The target was 6-carboxy-5,6,7,8-tetrahydropterin synthase, a bacterial enzyme, with the sequence: MGTYLVSAEASFSAAHTLAGVDRCDRMHGHDWRIRLTVEVPEDKVGATGMAVDFRTVEALAAEAVADFDHRLLNELEAFKGVSPTAERVALEVSRRVRDRLEAALPEARLYEVEVWETPTYRVVYRP

The binder was a nanobody, numbered sequentially along its chain, that started as: EVQLVESGGGVVQPGGSLRLSCVASRILTDDDIFAWYRQTPGNQRDWLATIISDDLTLYADSVKGRFTVSRDNAKNTVYLQMNSLRPEDTALYYCRDVRLRYWGQGTLVTVSS

The predicted pose of the binder on its target:
Amino acid sequence: MGTYLVSAEASFSAAHTLAGVDRCDRMHGHDWRIRLTVEVPEDKVGATGMAVDFRTVEALAAEAVADFDHRLLNELEAFKGVSPTAERVALEVSRRVRDRLEAALPEARLYEVEVWETPTYRVVYRP
Amino acid sequence: EVQLVESGGGVVQPGGSLRLSCVASRILTDDDIFAWYRQTPGNQRDWLATIISDDLTLYADSVKGRFTVSRDNAKNTVYLQMNSLRPEDTALYYCRDVRLRYWGQGTLVTVSS
Repeated sequence: MGTYLVSAEASFSAAHTLAGVDRCDRMHGHDWRIRLTVEVPEDKVGATGMAVDFRTVEALAAEAVADFDHRLLNELEAFKGVSPTAERVALEVSRRVRDRLEAALPEARLYEVEVWETPTYRVVYRP
Repeated sequence: EVQLVESGGGVVQPGGSLRLSCVASRILTDDDIFAWYRQTPGNQRDWLATIISDDLTLYADSVKGRFTVSRDNAKNTVYLQMNSLRPEDTALYYCRDVRLRYWGQGTLVTVSS
């Protein structure tokens, strides 16, 4: 039996510093992009013919990063004591989405979170 | 620039109800997504509810069954109906224009005996 992968994106503008990383140990900002992908079994497609509403996935993505926008990520409680790398951003977004997903989309599971720190550099986290 | 103005906060006894309003400075359509959050001192903003359409709303477990989000596009307004209020609901309540990433200034709700 097959599955559908349904994705939506969100973005935020944030700064960070990364201790001990060349060119990144000074504060600098990025326009970050994330892509949230959920997986739905094909036998869970309802009468509408949609696996899930894209707007629900979009809302989950946007709300997972809502407190990151216009912030220095290092100052957020979620990144206390750690350098807020793209990997740690992906992990935190994954945690937030998973906490909400059962209520929002009970037929779906979190498949992956992609984080784009720059237009060309990305990290993918698969729980 | 979009401005969001929350109102309807106040002091209420436990078990009481309040309806919050969020008036947007732009025309709202069925494509717009709005959310409500709340914040207590020293903590991050907590997500409460999202309205994607009149028939598609999402709620945090802590408020499901007690809070209802709705909208009236003709008035450029999003509402949060809060019932069965508890002291732990005391917070500053914010609305958010999700796609445009704007926040309101907040309205204070105090639930006290």

The target site was largely helical, running from R55 to D69 and mixing alanines with acidic residues. It extended to a strand at S11–S13, a loop around E77 and another helix bearing R100 and A104. All structures and changes in binding were computed, not measured. Each candidate was made from the best design so far, the reference, and its edits were discarded unless stated otherwise.

The first candidate was I33D/R96H. I33 in CDR1 grazed target R55 and E58, and R96 in CDR3 rested on target A66. The variant was predicted to be a much weaker binder than the starting design. It could not be placed reliably, though repulsion between the aspartate and target E58 may have contributed.

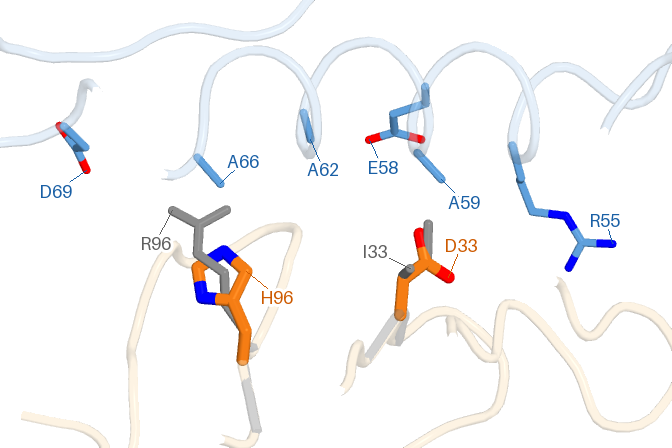
I33D/R96H overlaid on the reference pose, with old side chains gray, new ones orange and target residues, including R55, E58 and A66, blue. The close-ups each come from a single predicted structure, whose polar contacts are dashed; the text goes by what most predictions agree on, which may be fewer bonds.

I33L changed only the isoleucine that grazed target R55 and E58. With this edit, recognition was predicted to improve, and the candidate became the reference. Leucine settled against target E58 and A59, and binder D31 gained a salt bridge to target R55, although some packing was lost elsewhere. Branching farther from the backbone probably helped leucine reach the helix.

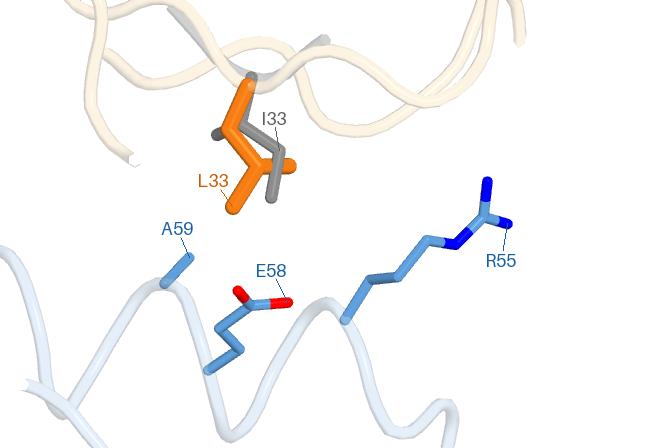
I33L beside target R55, E58 and A59.

V98L/L100G altered CDR3, where V98 brushed target A62 and E63 and L100 made no lasting contact. Expected binding was stronger than the reference's, and both edits were kept. L98 lay against A62 and E63, while G100 made no steady contact. Binder D30, Y37 and Q44 gained hydrogen bonds to target R55, E63 and E77, respectively. Leucine plausibly filled space over the small alanine, but glycine may also have helped.

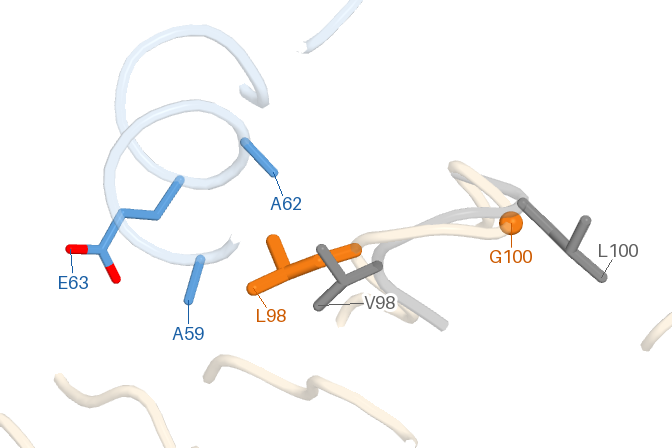
V98L/L100G with target A59, A62 and E63.

R96K/R99H replaced two CDR3 arginines, salt-bridged to target D69 and E58, respectively. The modelled strength of binding shrank sharply. K96 had no steady contact, and H99 held E58 through a hydrogen bond and packing. Losing both bridges was a likely cause, since lysine is shorter than arginine and histidine is mostly uncharged.

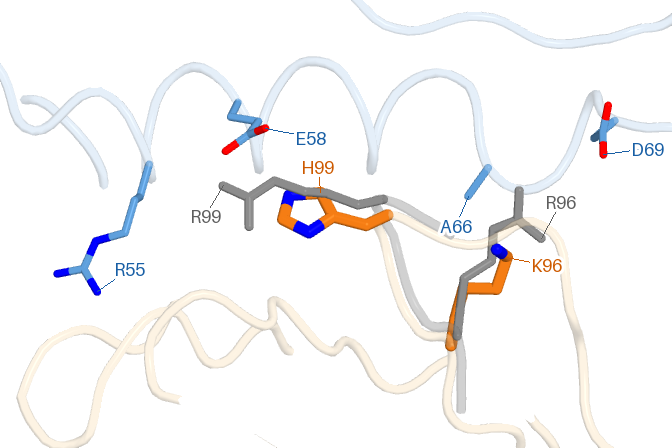
R96K/R99H with target E58, A66 and D69.

In T50V/L58I, both edits lay in CDR2, where T50 hydrogen-bonded to target E63 and L58 touched target A103 and A104. The variant was predicted to bind far less strongly. V50 met E63 without a hydroxyl to offer, and I58 retained only A104. Covering a carboxylate with a nonpolar group may have been costly, though the edits were not separated.

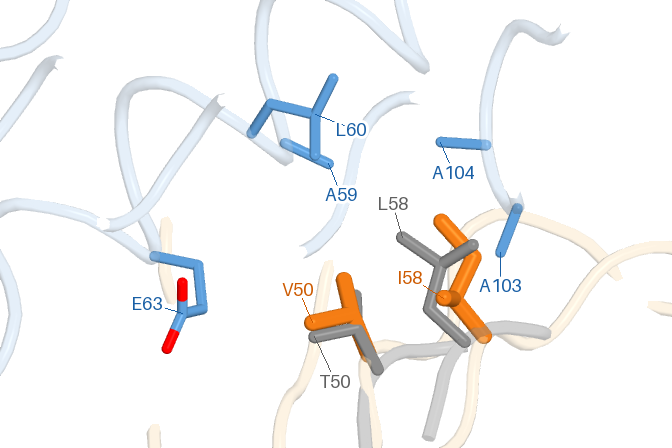
T50V/L58I near target E63, A103 and A104.

R96K/L98I changed the arginine contacting target A66 and D69 and the leucine covering target A62 and E63. This candidate was computed to be much the weaker binder. K96 disengaged and I98 only skimmed A62, suggesting that preserving charge and hydrophobicity was insufficient without the original shapes.

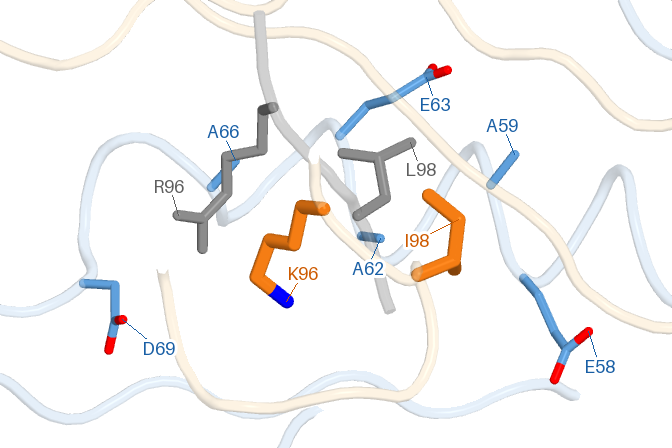
R96K/L98I with target A62, E63, A66 and D69.

F34M/I52V involved CDR1 residue F34, which had no stable target contact, and CDR2 residue I52, which touched target R55, T56 and A59. Predicted recognition deteriorated greatly. V52 kept only R55, M34 remained uninvolved, and hydrogen bonds to target E77 and S13 disappeared. An indirect effect of M34 on the nanobody's shape was possible, but the contacts did not settle the cause.

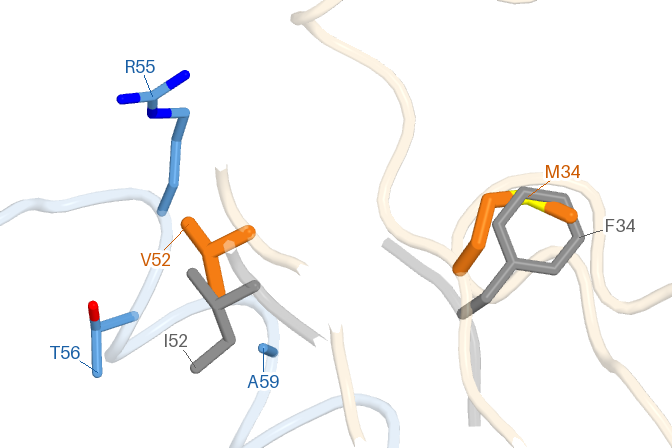
F34M/I52V with target R55, T56 and A59.

L33F/L98N replaced the leucines lying over target E58, A59, A62 and E63. Binding was expected to be far weaker than the reference's. No dependable binding geometry emerged. Phenylalanine may have been too bulky, or asparagine too polar, for the surface around these alanines.

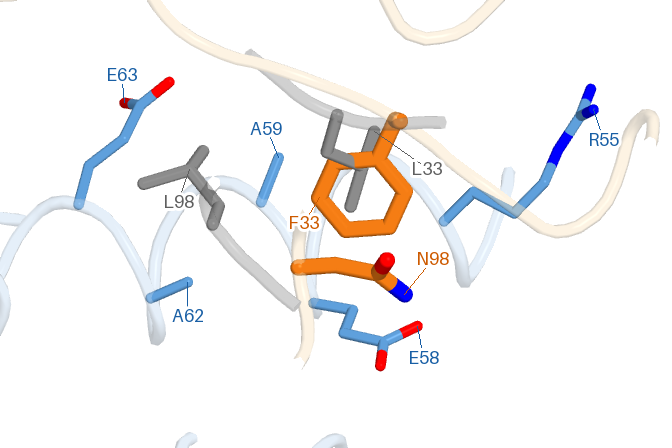
L33F/L98N with target E58, A59, A62 and E63.

D31W/T50G exchanged the aspartate paired with target R55 and the threonine bonded to target E63. Computed binding strength fell steeply. The structure of the complex was uncertain, but neither new side chain could have reproduced the polar interaction of the old one.

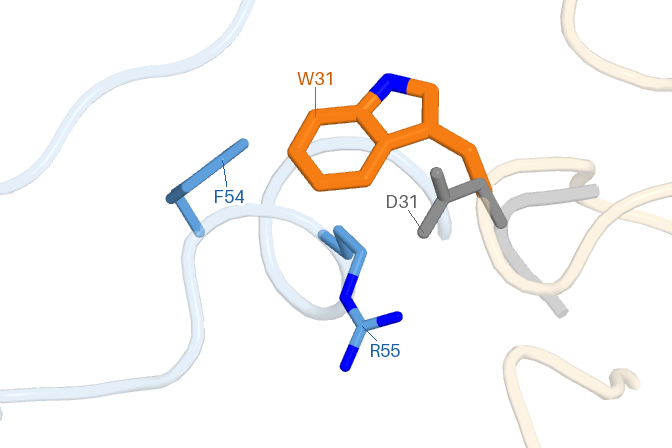
D31W beside target F54 and R55.

In L56N/L98V, the original L56 in CDR2 leaned on target T56, and L98 on target A62 and E63. The variant was predicted to bind less strongly. N56 formed a hydrogen bond to T56, whereas V98 scarcely reached A62. The hydrogen bonds gained with V98L/L100G also vanished, pointing to the shorter valine as the likelier cause.

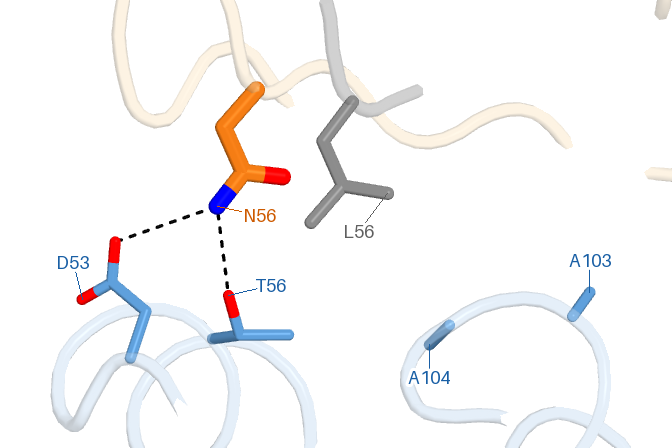
L56N near target D53 and T56.

T50R changed only the threonine hydrogen-bonded to target E63. The result was modelled as a far weaker binder, with no trustworthy placement. Although arginine complements glutamate in charge, it was probably too large for this position.

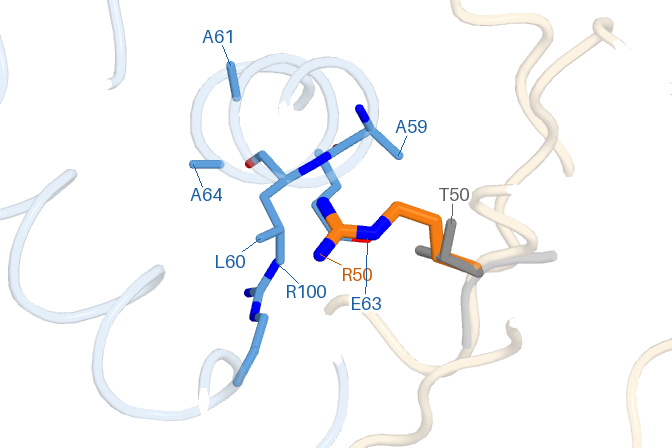
T50R superimposed on the reference pose, near target L60, E63 and R100.

D30L/R96K altered CDR1 residue D30, whose backbone bonded to target R55, and the arginine engaging target A66 and D69. Recognition was expected to deteriorate. L30 preserved the backbone bond, which needs no particular side chain. K96 again lost both partners, making it the more plausible source of the decline.

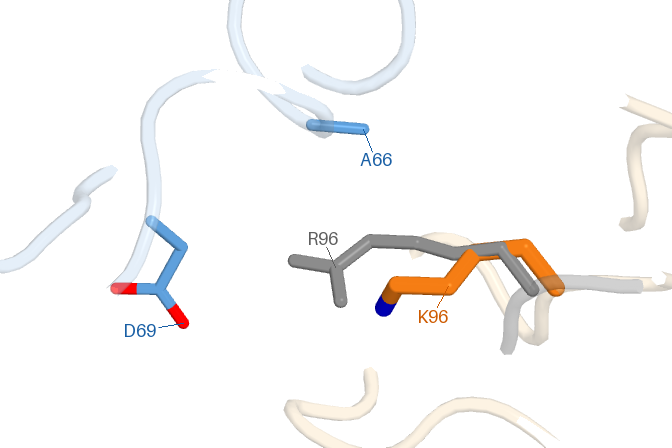
R96K with target A66 and D69.

D30N/L98F combined another edit at that backbone contact with replacement of the leucine over target A62 and E63. Predicted binding was much weaker than the reference's. The new contacts could not be assigned with confidence, but a rigid aromatic ring may not have fitted where leucine did.

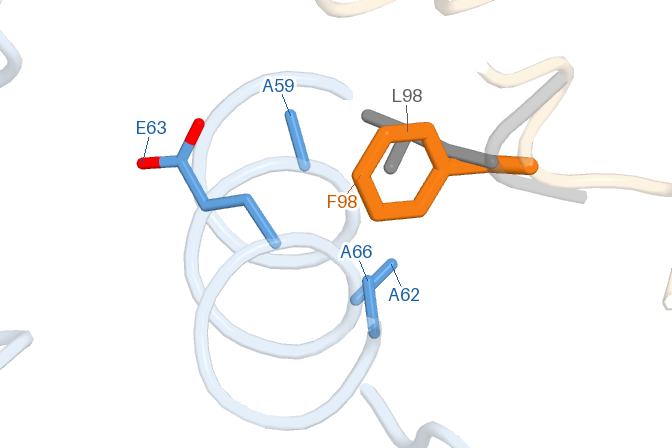
L98F overlaid on the reference pose, with target A59, A62, E63 and A66.

R101H replaced a CDR3 arginine that lay along target S11 and F12, hydrogen-bonded to S13 and formed a salt bridge with D69. Modelled binding strength dropped greatly. Histidine bonded to the S11 backbone and touched D69, but the salt bridge and several distant polar contacts were lost. Spanning the strand and D69 apparently called for arginine's length and charge.

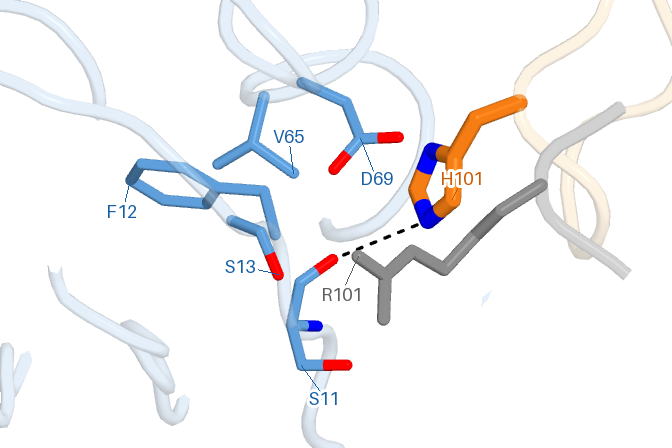
R101H with target S11, F12, S13 and D69.

D31S/R101I changed the same arginine, together with the aspartate paired with target R55. This variant was predicted to bind far less strongly, and its orientation was unresolved. Removing a charged partner for both target R55 and D69 was a plausible explanation.

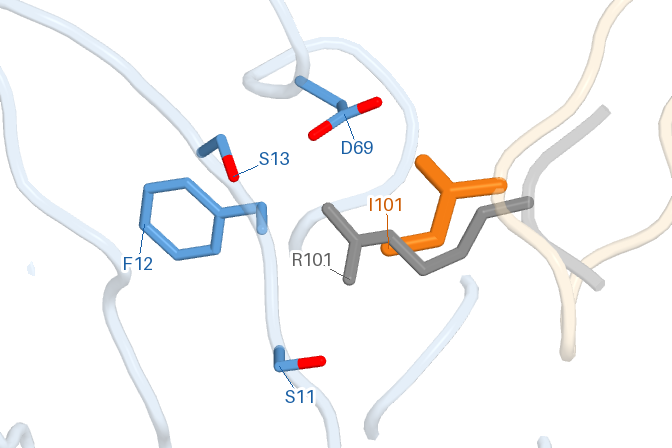
R101I beside target S11, F12, S13 and D69.

I52V/L56N paired two CDR2 edits, where I52 contacted target R55, T56 and A59 and L56 contacted T56. The candidate was computed to be the stronger binder and became the reference. V52 touched only R55, N56 hydrogen-bonded to T56, and binder L98 now reached target A59. A polar partner may have suited the threonine while valine made room, though neither edit was tested alone. Their earlier setbacks thus may have reflected the accompanying F34M and L98V.

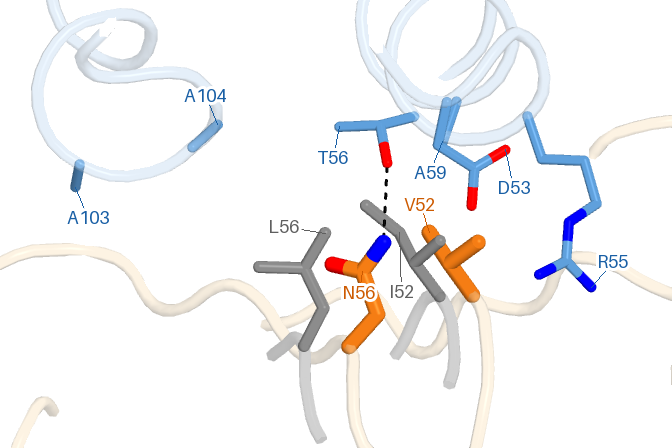
I52V/L56N with target R55, T56 and A59.

L33I/G100L restored two starting residues, replacing the leucine on target E58 and A59 and a glycine without steady contact. Predicted recognition deteriorated severely, and no reliable arrangement was found. This agreed with the earlier preference for leucine at binder position 33, although losing glycine's flexibility could also have mattered.

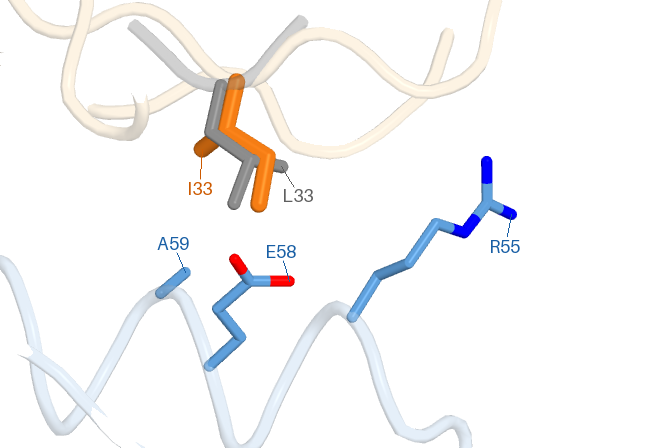
L33I beside target R55, E58 and A59.

L98V alone shortened the side chain covering target A59, A62 and E63. Binding was expected to be far weaker than the reference's. Valine made only marginal contact with A62, and binder Y37 lost its bond to the target E63 backbone. This isolated the contribution of L98, which probably came from its longer reach.

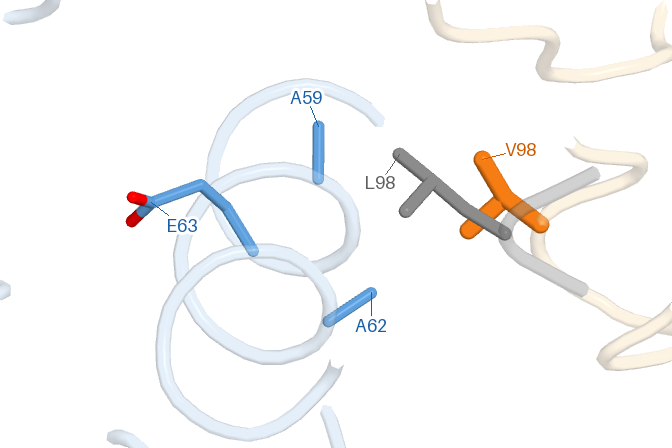
L98V with target A59, A62 and E63.

R99E reversed the charge of the arginine salt-bridged to target E58. Computed binding strength shrank drastically. No convincing complex was obtained, and repulsion between the two glutamates was the likely reason.

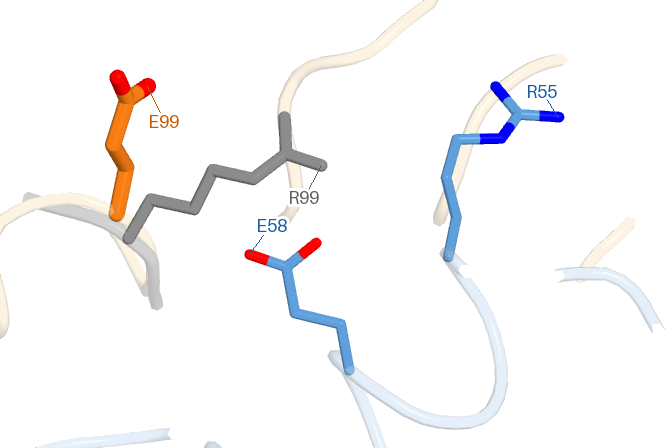
R99E superimposed on the reference pose, near target R55 and E58.

The best design overall carried I33L/I52V/L56N/V98L/L100G. It had a confidently modelled interface and was predicted to bind far better than the starting nanobody. Its sequence was: EVQLVESGGGVVQPGGSLRLSCVASRILTDDDLFAWYRQTPGNQRDWLATIVSDDNTLYADSVKGRFTVSRDNAKNTVYLQMNSLRPEDTALYYCRDLRGRYWGQGTLVTVSS

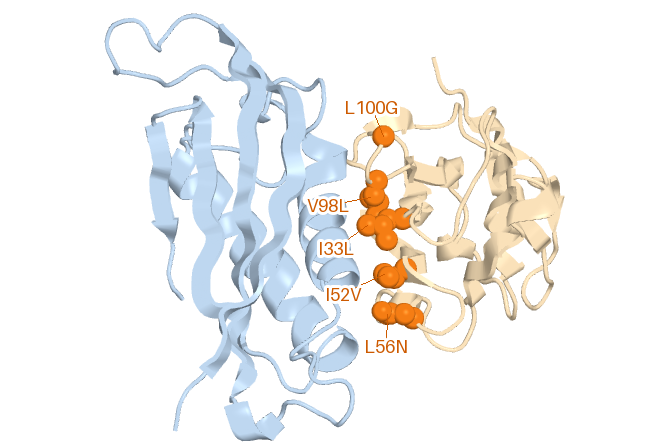
The final complex, with the target pale blue, the binder pale orange and side chains that differ from the start as orange spheres.

Against this target, the predictions favored leucines at binder positions 33 and 98, covering the helix around target A59 and A62. They also favored arginines at 96 and 101 for target D69 and at 99 for target E58, with R101 additionally reaching the strand. In CDR2, the preference was for a small hydrogen-bonding threonine at 50, facing target E63, and for V52 together with N56 near target R55 and T56. Framework residues Y37, Q44, W47 and W103 added contacts but were never varied. The predictions argued against β-branched residues at 33 or 98, a bulky residue at 50, and loss of positive charge at 99 or 101. Aromatic or polar replacements for the two leucines, and lysine at 96, also fared poorly, although only in paired edits.